Client: The target is a DNA-binding MarR family transcriptional regulator from Actinomycetes.

Target sequence: MNPAGDSATRGEESPPPYAAGAQLGWALAVVKRVFYDQVADSVRDLPGGPRGYLMLAALSLGRRPSQLALANQLGLDRTVVTYLLDELEAAGLVERRPDPSDRRARQVLITDAGSVALTEYSNRVGEDERRLLAPLTAAEAAAFSSMITRVARAAQNGPDAGGICPATDC

Starting minibinder: EEEERRSAANAIINILKKLGILYLALFLLAFELERRRNSGGDSGDVEELKKQLKMMMRLADELRKELEELEKKAEE

Consultant: Every structure and outcome here is computed, and none is measured.

Client: Hypothetically, would glutamate in place of the binder's Arg64 make binding worse or better?

Consultant: Neither, by prediction, so the baseline, the best design so far, stays. Arg64 sits in helix 2 near the target's like-charged Arg153. Glutamate removes that pairing but finds no lasting partner. Binder Leu24 also picks up target Tyr121, to no apparent benefit.

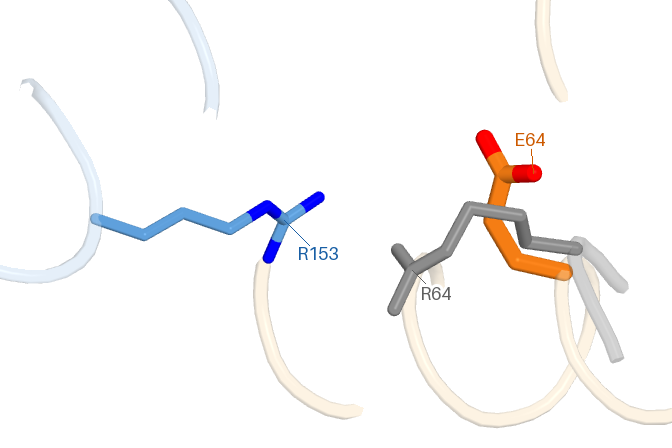
Glutamate in place of Arg64 near target Arg153, with the old side chain gray, the new one orange and target residues blue. Each close-up shows one of several predicted models, with close polar atoms joined by dashes; only those that persist from model to model count as bonds in the text.

Client: Tell me whether the variant with serine in place of Ala25 gains or loses affinity.

Consultant: It loses predicted affinity and is dropped. Ala25, in helix 1, grazes the target's Tyr53, Leu54 and Ala57, and with serine no reliable binding arrangement emerges. A hydroxyl may be poorly accommodated in such nonpolar surroundings.

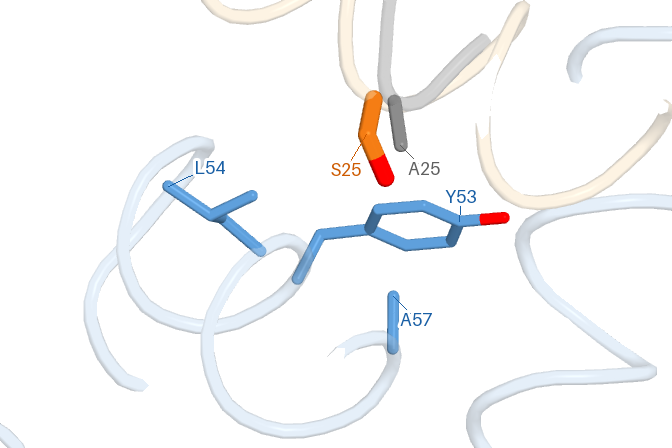
Serine in place of Ala25, with target Tyr53, Leu54 and Ala57.

Client: What is your best estimate for glutamate in place of both Leu24 and Arg35, aspartate in place of Leu53 and serine in place of Met57?

Consultant: Binding weakens greatly, by this estimate, and the placement becomes uncertain. In the baseline, Leu24 rests against target Tyr53 and Val125, Arg35 is near target Arg51, and Met57 meets target Gln156. Binder Leu53 has no stable contact. Burying a charge at 24 could be costly, but no mutation is isolated.

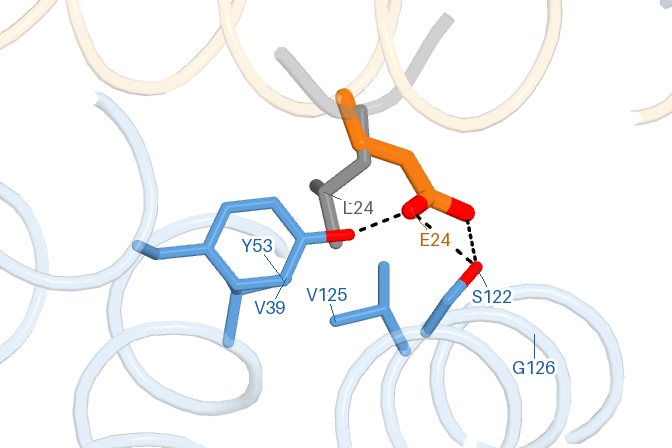
Glutamate in place of Leu24, with target Val39, Tyr53, Ser122 and Val125.

Client: Would glutamate in place of Leu24, serine in place of Phe31, lysine in place of Glu32 and histidine in place of Leu49 make binding worse or better?

Consultant: Much worse, as modelled, with no dependable placement. Besides Leu24, this replaces Phe31, which lies against target Lys32 and Tyr36, and Leu49, which meets target Leu74. Lysine also puts a positive charge where Glu32 brushes target Arg51. Any of these could contribute.

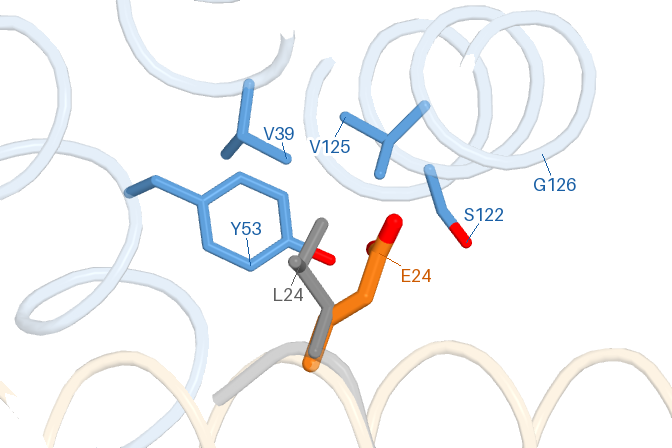
Glutamate in place of Leu24, overlaid on the earlier pose, with target Tyr53 and Val125.

Client: Does affinity rise or fall with isoleucine in place of both Ala25 and Leu28, lysine in place of Arg37 and alanine in place of Lys54?

Consultant: Predicted affinity falls sharply, leaving no convincing complex. Arg37 and Lys54 have no persistent contacts, whereas Leu28 nestles against target Tyr36, Pro50 and Tyr53. Isoleucine branches near the backbone and might fit poorly there or at 25, though the cause is unresolved.

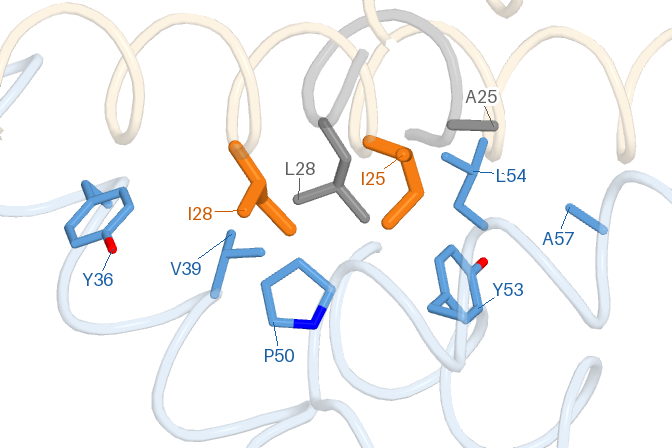
Isoleucine in place of Leu28 and Ala25, with target Tyr36, Pro50, Tyr53, Leu54 and Ala57.

Client: Could you estimate the effect of glutamine in place of both Lys17 and Met57, asparagine in place of Glu48 and valine in place of Met55?

Consultant: Binding strengthens greatly, by this estimate, and this becomes the baseline. Gln17 reaches target Thr119, where lysine had no regular partner. Asn48 keeps the contact with target Asn72 and adds a hydrogen bond to its backbone. Val55 newly brushes target Leu61, while Gln57 touches target Gln156 more lightly than methionine did. Neutral amides may suit these polar neighbors, but the credit belongs to the set.

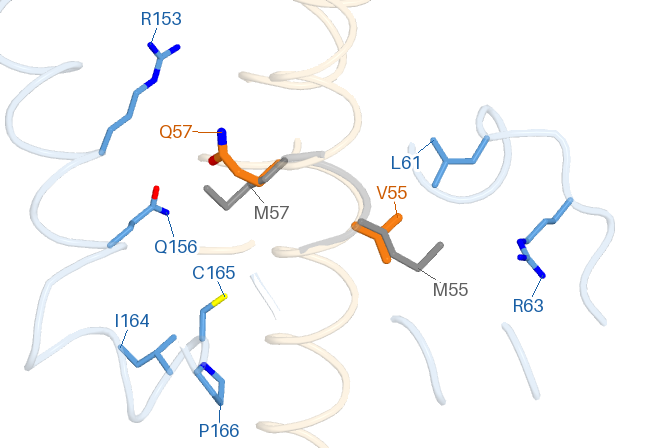
Glutamine in place of Met57 and valine in place of Met55, with target Leu61, Arg153 and Gln156.

Client: Hypothetically, would tyrosine in place of Lys18 make binding worse or better?

Consultant: Much worse, the prediction says, so lysine stays. Lys18, in helix 1, has no sustained target contact, yet with tyrosine the binder finds no trustworthy position. Lost contacts cannot explain that; perhaps the ring is too bulky.

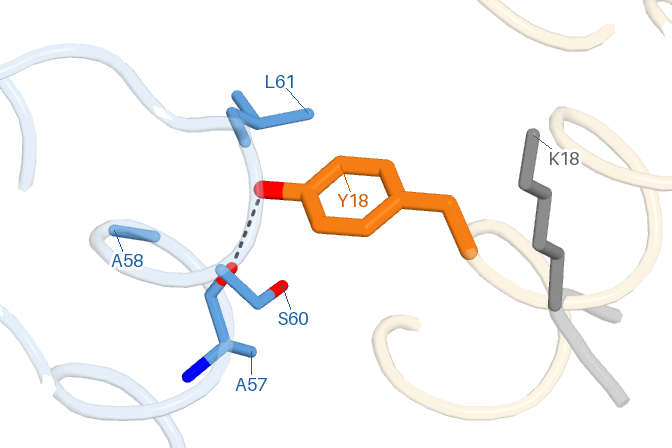
Tyrosine in place of Lys18, with target Ala57, Ala58, Ser60 and Leu61.

Client: Tell me whether the variant with valine in place of Leu24 gains or loses affinity.

Consultant: It gains predicted affinity and is the new baseline. Valine keeps leucine's contacts with target Tyr53 and Val125 and adds Ser122. Binder Leu28 gains contact with target Tyr36, and binder Arg64 no longer sits close to target Arg153. A shorter nonpolar side chain may let helix 1 settle more snugly.

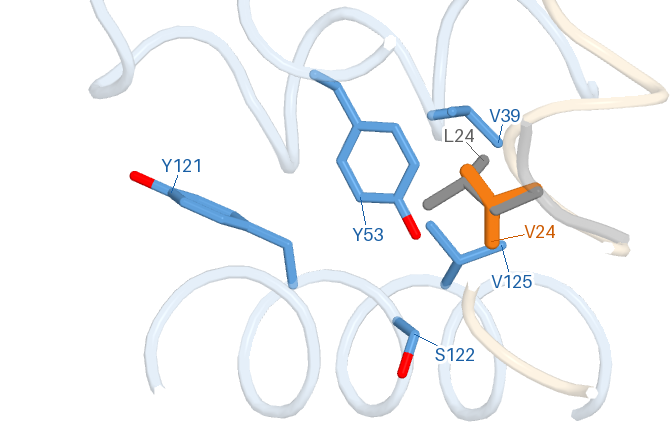
Valine in place of Leu24, with target Tyr53, Ser122 and Val125.

Client: On this baseline, would you estimate that tyrosine in place of Lys18 strengthens, weakens or preserves binding?

Consultant: It weakens it greatly, by this estimate, and is dropped. Unlike lysine, tyrosine lies against target Ala57, Ala58 and Leu61 and hydrogen-bonds to Gln73, but the binder shifts. Binder Ile21, Ala25 and Leu28 gain contacts, while Gln17 leaves target Thr119, Val24 leaves target Ser122, and Ile21 loses its backbone hydrogen bond to target Tyr53. The ring seems to make room for itself at its neighbors' expense.

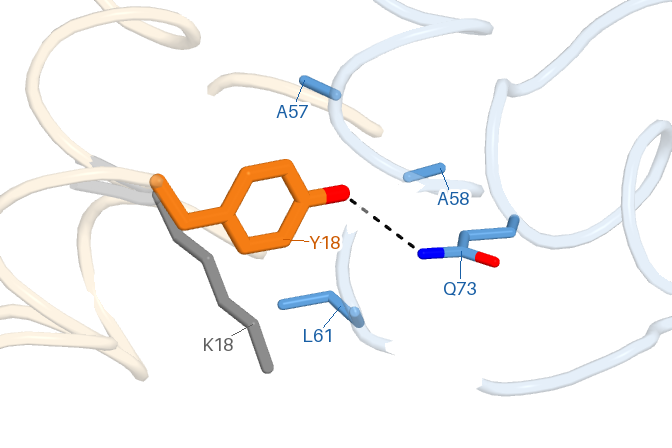
Tyrosine in place of Lys18, with the old binder overlaid on the new pose, beside target Ala57, Ala58, Leu61 and Gln73.

Client: Would phenylalanine in place of Ala25, serine in place of Phe27, methionine in place of Phe31 and glutamine in place of Arg37 make binding worse or better?

Consultant: Far worse, as computed, with no reliable arrangement. Serine removes the ring that covers target Phe35, Tyr36 and Val39, and phenylalanine may crowd position 25. Phe31's ring also goes, while Arg37 has no firm contact to lose. Their effects cannot be separated.

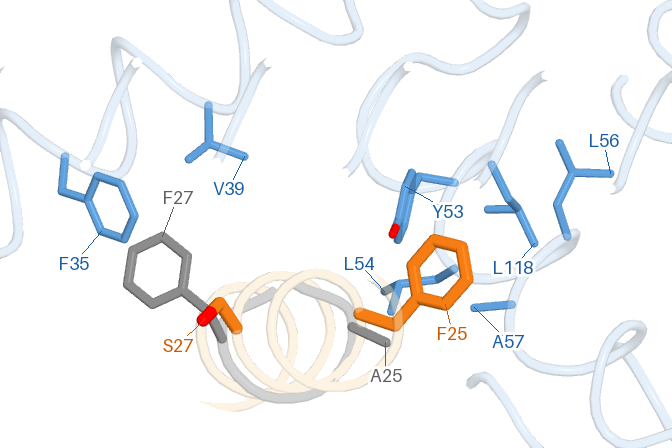
Serine in place of Phe27 and phenylalanine in place of Ala25, overlaid on the earlier pose, with target Phe35, Val39, Tyr53 and Leu54.

Client: Is affinity gained or lost with lysine in place of Asn14, histidine in place of Phe31, serine in place of Arg36 and phenylalanine in place of Gln52?

Consultant: Much predicted affinity is lost, and the binder shifts. Position 14 stays uninvolved, and His31 keeps target Tyr36 but loses Lys32. Ser36 gives up arginine's hydrogen bond to the target's Gly75 backbone, along with its unfavorable nearness to Arg51. Phe52 presses on target Ala58 and Leu74, where glutamine only skimmed Ala58, Leu61 and Gln73. Binder Met56 loses target Ala57 and Ala58, and Gln57 loses a hydrogen bond to target Gln156, so the new ring may displace helix 2.

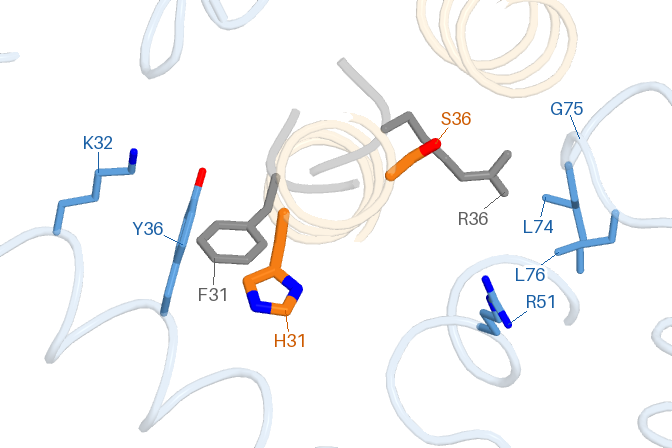
Histidine in place of Phe31 and serine in place of Arg36, with target Lys32, Tyr36, Arg51 and Gly75.

Client: What is your estimate for threonine in place of Ile21, isoleucine in place of Val24, and tyrosine in place of both Leu28 and Gln57?

Consultant: Binding weakens greatly, by this estimate, and the placement is doubtful. Ile21 normally lies against target Ala57 and Leu118, and Leu28 against Tyr36, Pro50, Tyr53 and Leu54. Polarity at 21 or extra bulk at 24 and 28 could spoil that fit, and Gln57's hydrogen-bonding amide goes too.

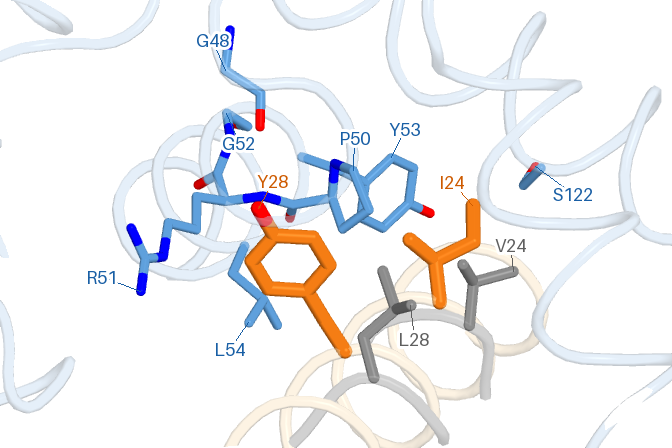
Tyrosine in place of Leu28 and isoleucine in place of Val24, overlaid on the earlier pose, with target Pro50, Tyr53, Leu54 and Ser122.

Client: Hypothetically, would histidine in place of Phe31, alone, make binding worse or better?

Consultant: Neither, by prediction, so phenylalanine stays. Histidine keeps target Tyr36 and loses Lys32, while binder Arg64 again approaches target Arg153. A smaller ring appears sufficient, suggesting that the earlier loss with His31 involved its companion mutations.

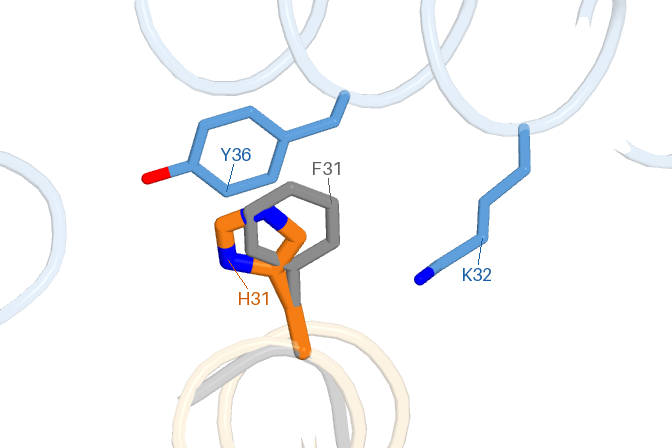
Histidine in place of Phe31, with target Lys32 and Tyr36.

Client: Does affinity rise or fall with asparagine in place of Gln17, methionine in place of Ile21, arginine in place of Ala25 and aspartate in place of Glu34?

Consultant: Predicted affinity falls steeply, without a credible placement. Shorter side chains might miss Gln17's contact with target Thr119 and Glu34's salt bridge to target Lys32. Methionine reshapes position 21, and arginine brings bulk and charge to 25. None can be singled out.

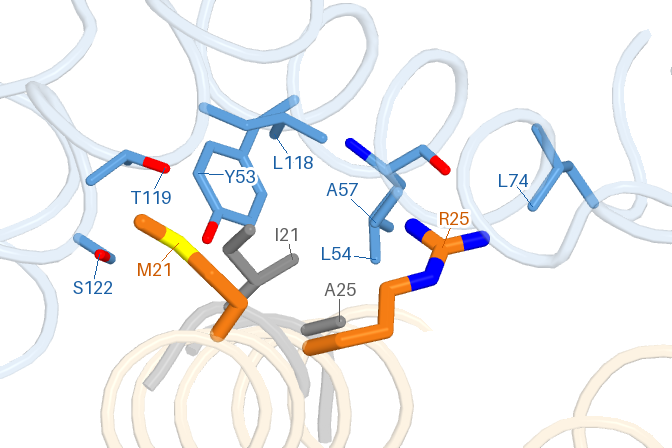
Methionine in place of Ile21 and arginine in place of Ala25, overlaid on the earlier pose, with target Tyr53, Leu54, Ala57 and Leu118.

Client: Could you estimate whether glutamine in place of Lys54 strengthens, weakens or preserves binding?

Consultant: It roughly preserves it, by this estimate, and the baseline stays. Neither side chain engages the target from this helix 2 position. Binder Gln57 loses its hydrogen bond to target Gln156, suggesting that bond matters little.

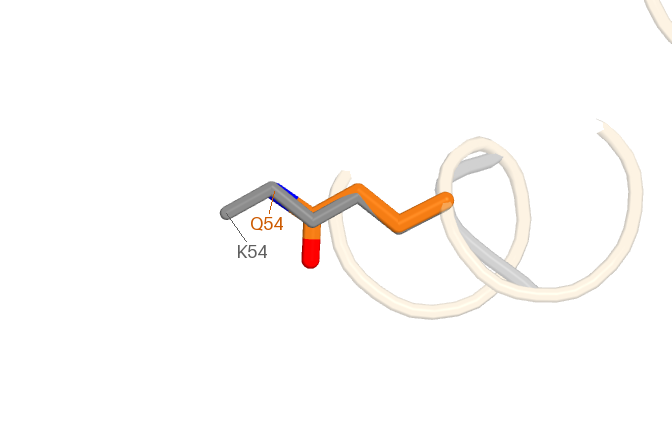
Glutamine in place of Lys54, with no target residue near enough to draw.

Client: Which design is best overall?

Consultant: The one carrying Gln17, Val24, Asn48, Val55 and Gln57. Its modelled interface is confident, and its predicted binding is far better than the starting design's.

Final sequence: EEEERRSAANAIINILQKLGILYVALFLLAFELERRRNSGGDSGDVENLKKQLKVMQRLADELRKELEELEKKAEE

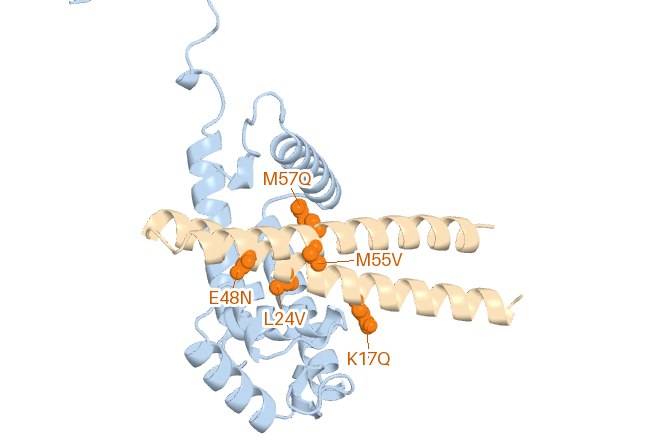
The final complex, with the target pale blue, the binder pale orange and side chains that differ from the start as orange spheres.

Client: What does this target want from a binder?

Consultant: The predictions favor a closely fitted, nonpolar face on helix 1: Ile21, a compact Val24, a small Ala25, Phe27, Leu28 and Leu29, covering the target's surface around Tyr36, Tyr53, Leu54 and Val125. Position 31 accepts either phenylalanine or histidine. On helix 2, Leu49 meets target Leu74, while Met56 and Leu59 cover target Leu61.

Around that core, the favored design has neutral amides at 17, 48 and 57 and valine at 55, supported only as a group. It retains salt bridges from Glu34 to target Lys32 and from Asp61 to target Arg153, plus Arg36's hydrogen bond to target Gly75. Positions 54 and 64 tolerate the polar replacements tried.

The predictions argue against tyrosine at 18 and serine at 25. Less certainly, since those mutations come in groups, they discourage charge at 24, bulk at 25 or 28, and losing the ring at 27. They also disfavor new contacts that push the binder out of its seat.